Minibinder rounds against Spiroplasma deoxycytidylate deaminase

The target is deoxycytidylate deaminase from Spiroplasma; the sequence used here may be one domain of the protein.

Target sequence: MESIHLYKIMKKRNNYIDWDTYFLAMVELNAMRSKDPNTQVGAVVVNDLKHIIASGYNGLPRGLNDDDFPWSREGKWEETKYPYVVHAEANAILSATFSVRGCTMYTSQFPCYECAKTIVQAGITKVIYSDNKYKDTIQNQVSKKILTTAKVDLVYKKAIKVIIE

Starting binder sequence, 74 residues: MTDEDKLEVYKFLEKYPLLPAEIAVDQVENYVEKPKLSEEEVRKKLEEFYGADQTKLIEAILQFVKKYREKAAQ

Folding the sequences together gives this model.
Amino acid sequence: MESIHLYKIMKKRNNYIDWDTYFLAMVELNAMRSKDPNTQVGAVVVNDLKHIIASGYNGLPRGLNDDDFPWSREGKWEETKYPYVVHAEANAILSATFSVRGCTMYTSQFPCYECAKTIVQAGITKVIYSDNKYKDTIQNQVSKKILTTAKVDLVYKKAIKVIIE
Amino acid sequence: MTDEDKLEVYKFLEKYPLLPAEIAVDQVENYVEKPKLSEEEVRKKLEEFYGADQTKLIEAILQFVKKYREKAAQ
């Protein structure tokens, strides 16, 4: 007498996190790499097979030493961080070694209007963002208009907290 | 500064589109966090950053710094 295989008794775990929650957590982890003392932002680019194609955080361009360039918010504009720092979205797109066309970008904040232009030109078709504190402002509306006119899907999803102990 | 404070500053200062409005918010927050800098010291730093000819933008930033320094002191 052969018994029924026990696999019918064992069921898959149901409390695993969904993909969007997972990738937004990866965005938070990427932001932890940022050396900016005031603003840490991350971005992750994912294809339709749920493979991470690229990731980025706000930081200095490749080849600029983090200890030799300013992180200040004060003084002459060229002696501050602002002209040198690259946004997480741009860094993610530009670091890709595979095409990001048709991919989804996960980001910690709603893209600024400069990054919105880059996202469209890269061929990204969906943006999932975890924060938009400046919604309903003119510059935010410009960013939204760029993305929606180019038929980029926009989805808000609250990120979970990531803790490293 | 709360997110609501930053939004108020952003909405007002985005009409001065020299640089992205987020930078102006960041400037206000920076000087609110440094109350030992006098108003004149802050003005000079803003003139270095934006250019001295940006008087309207600089004065608007200074008014928000003053407003939110007073709020933080309560």

The structures and the binding changes described here are both a computational model's predictions; none of them has been observed in an experiment.

Round 1. Change: L7Y, on the starting design. Effect on the binder's predicted hold on the target: much tighter. Residue 7 lies in the binder's first helix, where Leu7 rests against the target's Tyr134. Tyr7 keeps that contact, adds one with the target's Thr137, and its side chain hydrogen-bonds to the backbone of the target's Lys135. The likely reason is that tyrosine brings both a large aromatic ring and a polar hydroxyl, whereas leucine offers only a nonpolar surface. The design with Tyr7 becomes the baseline.

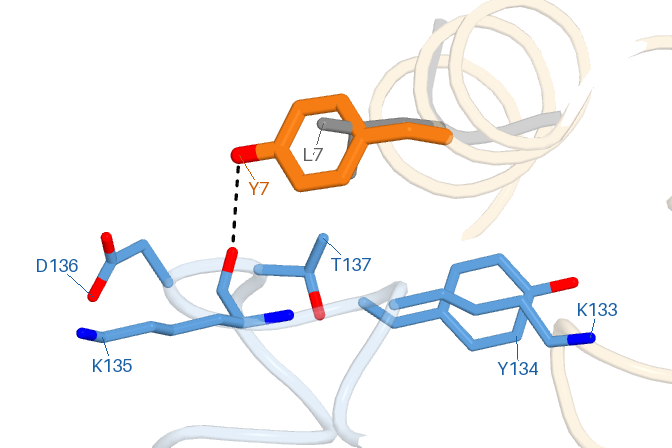
Close-up of L7Y, with the old side chain in gray, the new one in orange and the target's Lys133, Tyr134, Lys135, Asp136 and Thr137 in blue. In every panel, a dashed line is a polar contact in that particular model; only those that persist from model to model count as bonds in the text.

Round 2. Carrying A21V, the binder is, in relation to the baseline, impaired in predicted binding. Ala21 sits in the second helix, and its backbone hydrogen-bonds to the target's Gln139. With Val21 that bond is gone and only a faint contact with Gln139 remains. Nearby, the binder's Tyr10 and Glu14 no longer rest against Gln139, and Glu14 also loses its side-chain hydrogen bond to that residue's backbone. The binder's Glu22 gains a contact with the target's Tyr134. Valine is bulkier than alanine, and the extra size may disturb the fit around Gln139. The baseline keeps Ala21.

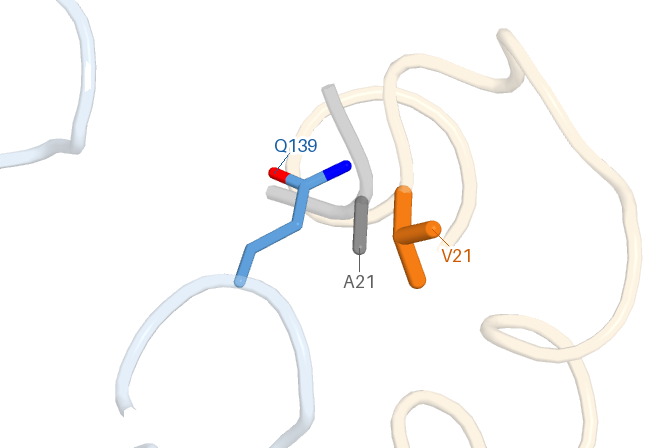
Close-up of A21V, with the target's Gln139.

Round 3. Bearing the V25A substitution, the binder is predicted to bind the target far less strongly. Val25, in the second helix, lies against the target's Tyr134 in the baseline. The model gives no reliable placement for the Ala25 variant, so its contacts can't be read. Alanine is smaller than valine and has less nonpolar surface to set against the tyrosine ring, which may account for part of the drop. Val25 stays in the baseline.

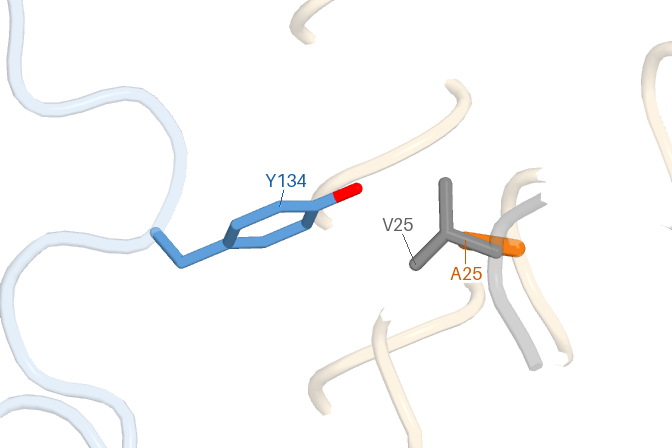
Close-up of V25A, with the target's Tyr134.

Round 4. The predicted affinity conferred by I23E trails that of the baseline by a wide margin. Ile23, also in the second helix, covers the target's Tyr82. Glu23 still lies against Tyr82 and adds a hydrogen bond to the target's Trp77. Elsewhere, the binder's Tyr10 gains a hydrogen bond to the target's Gln139, while Glu14 loses its packing there. The inference is that a charged side chain suits this aromatic patch poorly, and that the new hydrogen bond does not make up for the lost nonpolar one. The baseline is unchanged, with Ile23.

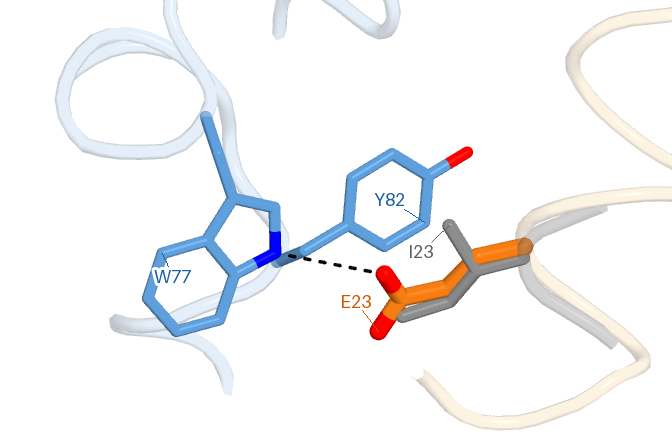
Close-up of I23E, with the target's Trp77 and Tyr82.

Round 5. The K34Y variant binds the target much worse, probably, by the model's estimate. Lys34 is in the loop after the second helix and forms a salt bridge with the target's Glu74. Tyr34 only grazes Glu74. Tyrosine has no positive charge to pair with the glutamate, and that is the likely reason for the loss. Lys34 remains in the baseline.

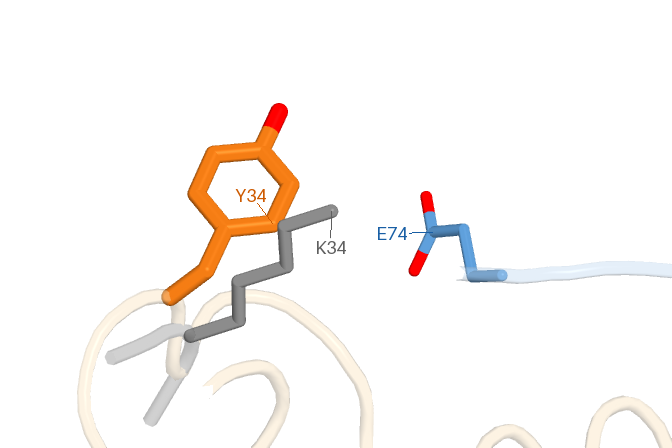
Close-up of K34Y, with the target's Glu74.

Round 6. Change: N30V. Effect on the binder's predicted hold on the target: tighter. In the baseline Asn30, in the second helix, makes only marginal contact with the target's Arg73 and Glu74. Val30 settles firmly against both. Two binder neighbors also gain contacts, Glu22 with the target's Tyr134 and Lys34 with Glu74, while the binder's Glu33 loses its salt bridge with Arg73. A plausible reading is that valine's nonpolar surface packs here better than asparagine's polar side chain, enough to outweigh the lost salt bridge. Val30 joins Tyr7 in the new baseline.

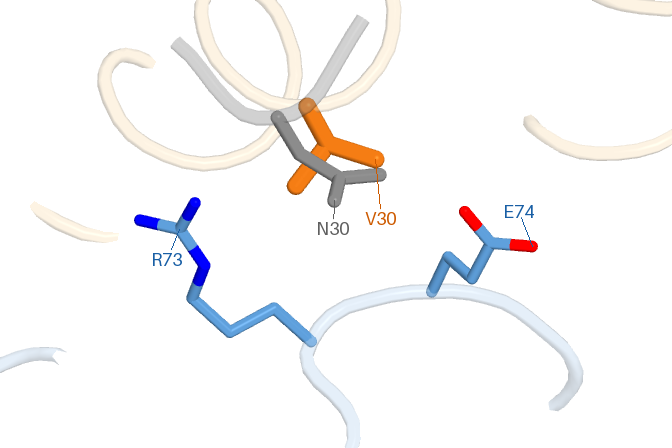
Close-up of N30V, with the target's Arg73 and Glu74.

Round 7. Carrying I23E, this time alongside Val30, the binder is, in relation to the baseline, impaired in predicted binding. Ile23 covers the target's Tyr82 as before. Glu23 again touches Tyr82 and hydrogen-bonds to the target's Trp77, but the binder's Tyr31 and Lys34 both lose their packing against the target's Glu74. As in round 4, the likely problem is a charge placed where a nonpolar side chain suits the aromatic surroundings. The baseline keeps Ile23.

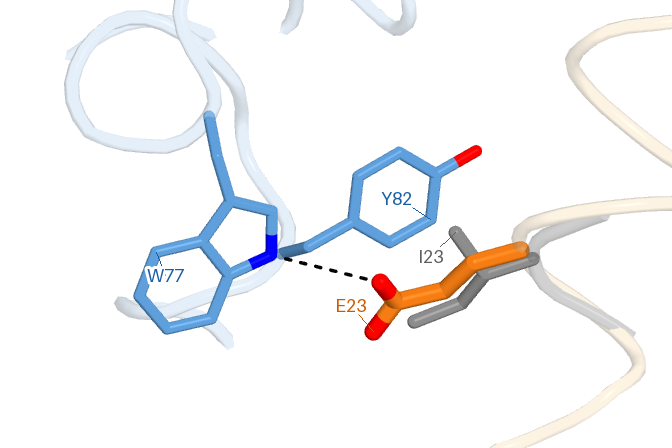
Close-up of I23E in the design with Val30, with the target's Trp77 and Tyr82.

Round 8. Bearing the D3E substitution, the binder is predicted to bind the target with about unchanged strength. Asp3 is near the start of the first helix and has no lasting contact with the target. Glu3, one carbon longer and with the same negative charge, just reaches the target's Lys133. The charges are opposite, but so slight a contact probably adds little. The mutation is not carried forward, and the baseline keeps Asp3.

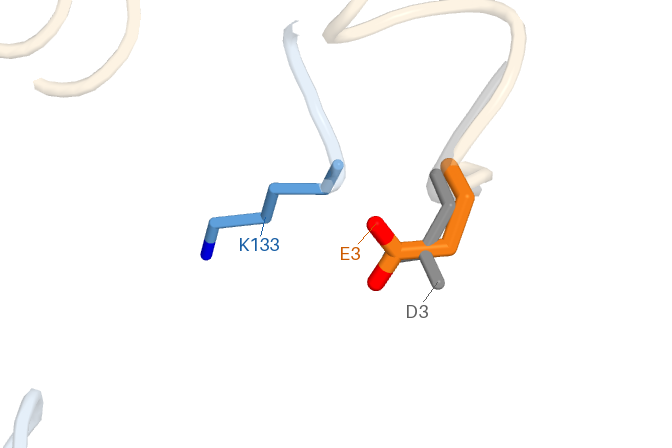
Close-up of D3E, with the target's Lys133.

Round 9. The predicted affinity conferred by Y7Q trails that of the baseline by a wide margin. Tyr7 packs against the target's Tyr134 and Thr137, and its side chain hydrogen-bonds to the backbone of Lys135. Gln7 brushes a run of target residues from Lys133 to Thr137 without a firm contact with any of them. Glutamine is polar but has no aromatic ring, so the loss of packing surface is the likely cause. Tyr7 stays in the baseline.

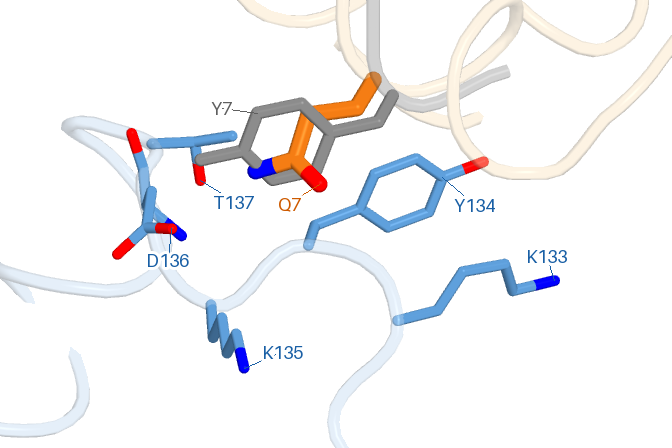
Close-up of Y7Q, with the target's Lys133, Tyr134, Lys135, Asp136 and Thr137.

Round 10. The A21V variant, now tested with Val30 present, binds the target worse, probably, according to the model. The backbone hydrogen bond from residue 21 to the target's Gln139 is lost once more, leaving Val21 with a weak contact. The binder's Leu19 picks up a backbone hydrogen bond to Gln139, Asp3 gains a contact with the target's Lys133, and Lys6 gains one with Tyr134. Against that, Tyr10 loses its packing on Gln139, and Glu14 loses its side-chain hydrogen bond to the Gln139 backbone. The bulk of valine again seems to fit poorly beside this loop. Ala21 remains in the baseline.

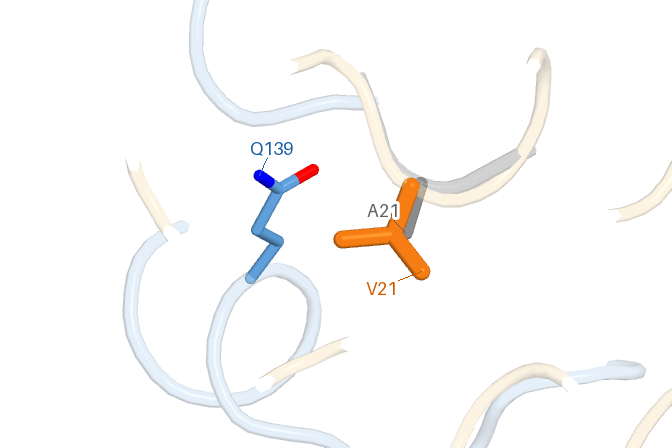
Close-up of A21V in the design with Val30, with the target's Gln139.

Round 11. Change: L19P. Effect on the binder's predicted hold on the target: much looser. Leu19 is in the loop just before the second helix and lightly touches the target's Trp77 and Gln139. Pro19 has no lasting contact. The binder's Tyr10 gains a hydrogen bond to Gln139, and Tyr31 loses its packing on the target's Glu74. These shifts look too small to explain so large a drop. Proline's rigidity may strain the loop, though the contacts do not show this directly. The baseline keeps Leu19.

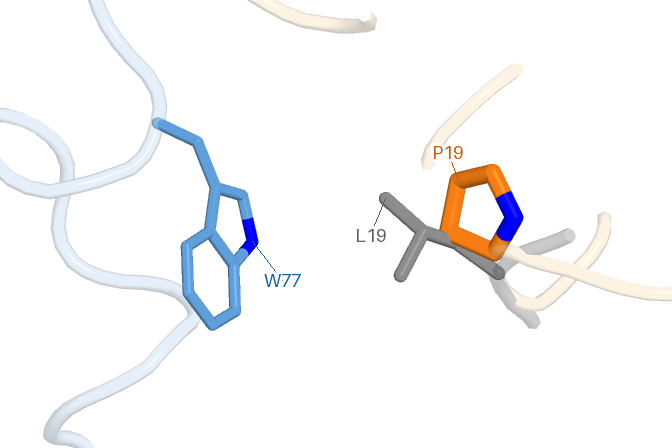
Close-up of L19P, with the target's Trp77.

Round 12. Carrying K45L, the binder is, in relation to the baseline, severely impaired in predicted binding. Lys45, in the third helix, forms a salt bridge with the target's Glu74. Leu45 has no such bond and does no more than skim the target's Gly75. Leucine has no charge to offer the glutamate, which likely explains the loss. Lys45 stays in the baseline.

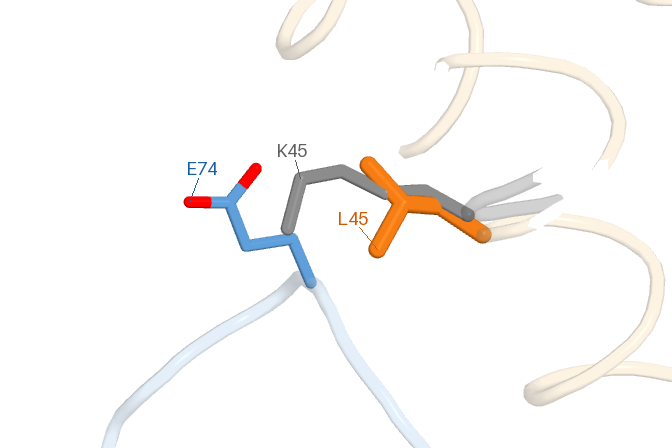
Close-up of K45L, with the target's Glu74.

Round 13. Bearing the K11S and F49W substitutions together, the binder is predicted to bind the target far less strongly. Lys11, in the first helix, lightly touches the target's Asp136 and Thr137; Ser11 touches only Thr137. Phe49, in the third helix, packs among the target's Gly75, Trp77, Thr80 and Tyr82, and Trp49 keeps all of these and adds Lys76. The binder's Gln27 loses its side-chain hydrogen bond to the backbone of the target's Arg73. These contacts do not account for the size of the drop, and the two mutations cannot be told apart here. The baseline keeps Lys11 and Phe49.

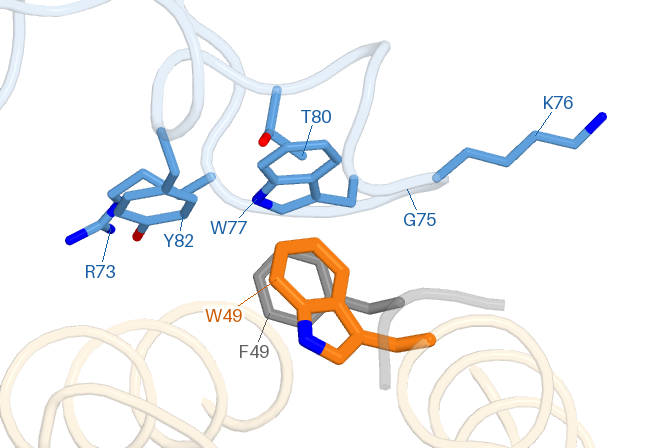
Close-up of F49W, with the target's Arg73, Gly75, Lys76, Trp77, Thr80 and Tyr82.

Round 14. The predicted affinity conferred by L19G and A21V together exceeds that of the baseline. Leu19 had only light contact with the target's Trp77 and Gln139; Gly19 makes a backbone hydrogen bond to Gln139. Val21 keeps the backbone hydrogen bond that Ala21 made to Gln139 and also packs against that residue. The binder's Lys6 gains a contact with the target's Tyr134, Glu22 a salt bridge with Lys133, and Glu33 a salt bridge with Arg73. Tyr10 loses its packing on Gln139, and Glu14 its side-chain hydrogen bond to the Gln139 backbone. Glycine, small and flexible, may let the loop make room for valine. A21V was predicted to weaken binding in both rounds without L19G, and L19G has not been tried alone, so the gain belongs to the pair. Both mutations enter the baseline.

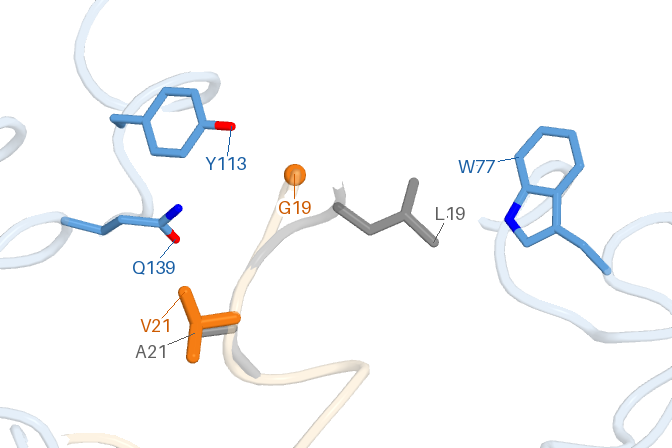
Close-up of L19G and A21V, with the target's Trp77, Tyr113 and Gln139.

Round 15. The Q54K variant binds the target about equally, probably, in the model's view. Residue 54 is in the loop after the third helix, and neither Gln54 nor Lys54 has a lasting contact with the target. An added positive charge this far from the interface would be expected to matter little. The baseline keeps Gln54.

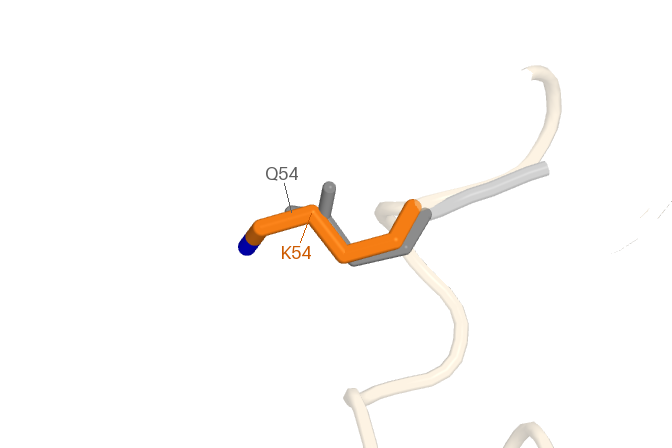
Close-up of Q54K, with no target residue close enough to be drawn.

Round 16. Change: D53E. Effect on the binder's predicted hold on the target: neither tighter nor looser, to any clear degree. Residue 53 is in the same loop, and neither the aspartate nor the glutamate meets the target. The charge is the same and the side chain only slightly longer, so little change is expected. Asp53 stays in the baseline.

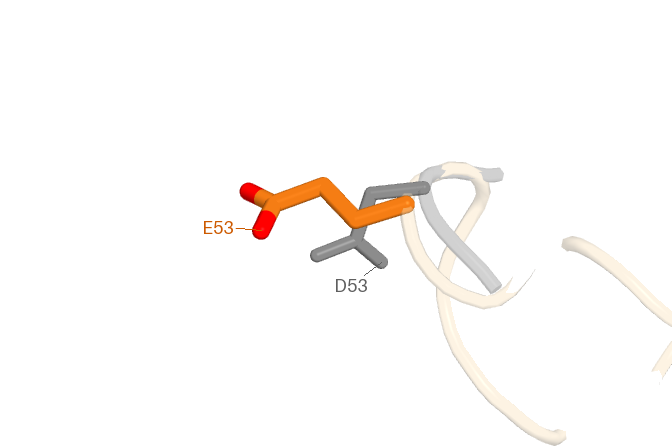
Close-up of D53E, with no target residue close enough to be drawn.

Round 17. Carrying I23M and D26R, the binder is, in relation to the baseline, severely impaired in predicted binding. Both residues are in the second helix. In the baseline Ile23 covers the target's Tyr82, while Asp26 forms a salt bridge with the target's Arg73, hydrogen-bonds to Tyr82 and packs against both. The model cannot place the variant reliably, so its new contacts are unknown. Arg26 would bring a positive charge to a site where the target already has Arg73, which may well contribute, but the share of each mutation cannot be separated. The baseline keeps Ile23 and Asp26.

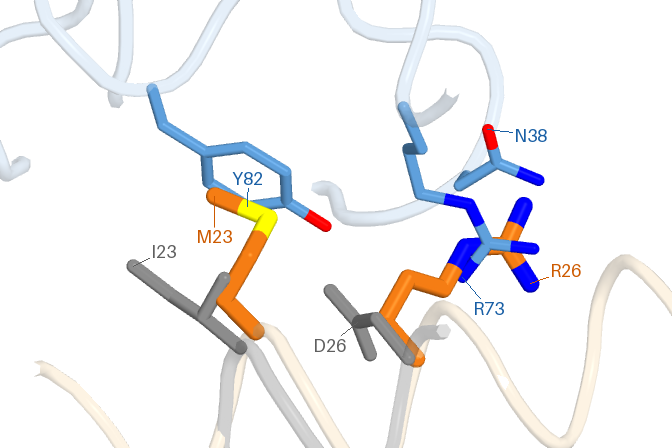
Close-up of I23M and D26R, with the variant laid onto the earlier design's pose and the target's Asn38, Arg73 and Tyr82 drawn.

Round 18. Bearing the L18P and K45R substitutions, the binder is predicted to bind the target far less strongly. Leu18, in the loop before the second helix, lightly touches the target's Gln139; Pro18 does not. Arg45 keeps the salt bridge that Lys45 makes with the target's Glu74 but loses the packing against it. Further off, the binder's Lys6 loses its contact with the target's Tyr134, Val21 its packing on Gln139, and Glu22 its salt bridge with Lys133. Since the charge at 45 is retained, proline's stiffness in the loop may be involved, but the pair was not split. The baseline keeps Leu18 and Lys45.

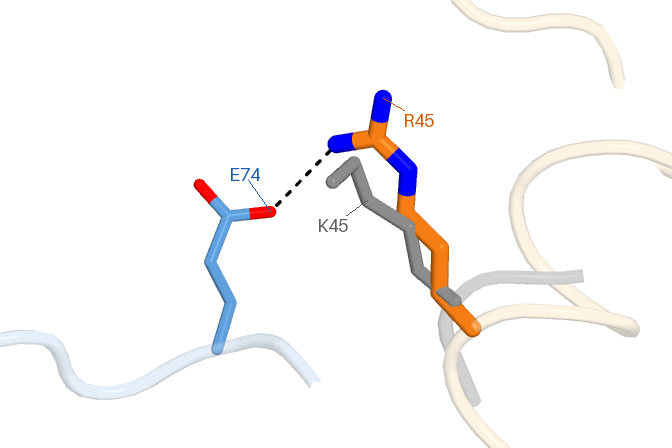
Close-up of K45R, with the target's Glu74.

The best design overall is the one from round 14, which carries L7Y, L19G, A21V and N30V. It is predicted to bind far more strongly than the starting design.

Best binder sequence: MTDEDKYEVYKFLEKYPLGPVEIAVDQVEVYVEKPKLSEEEVRKKLEEFYGADQTKLIEAILQFVKKYREKAAQ

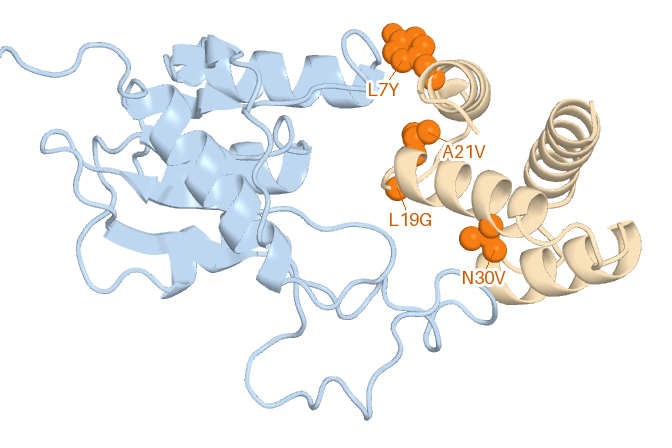
The whole final complex, with the target in pale blue, the binder in pale orange and the side chains that differ from the start as orange spheres.

What this target wants from a binder, as far as the predictions go, is a mix of aromatic, nonpolar and well-placed charged side chains. Against the target's Tyr134 and Thr137, they favor tyrosine at binder position 7 over both leucine and glutamine, and valine over alanine at position 25. Against the target's Tyr82, a nonpolar residue at 23 is favored, since glutamate lowers predicted binding in both designs tested.

Charge matters most around the target's Arg73 and Glu74. Binder Asp26, Glu29 and Glu33 all pair with Arg73 in the best design, though 29 and 33 were never varied and 26 only together with 23. Glu74 calls for a positive partner: lysine is favored over tyrosine at 34 and over leucine at 45. Between those charges, position 30 favors valine over asparagine.

Near the target's Gln139, the predictions favor glycine at 19 and valine at 21 as a pair; valine beside Leu19 is disfavored. Proline at 19 is best avoided, and proline at 18 is suspect, though it was tested only together with K45R. Phe49 is worth keeping, with the caution that its tryptophan replacement was tried only alongside K11S. Positions 3, 53 and 54 tolerate the small changes tried, and offer little to gain from them.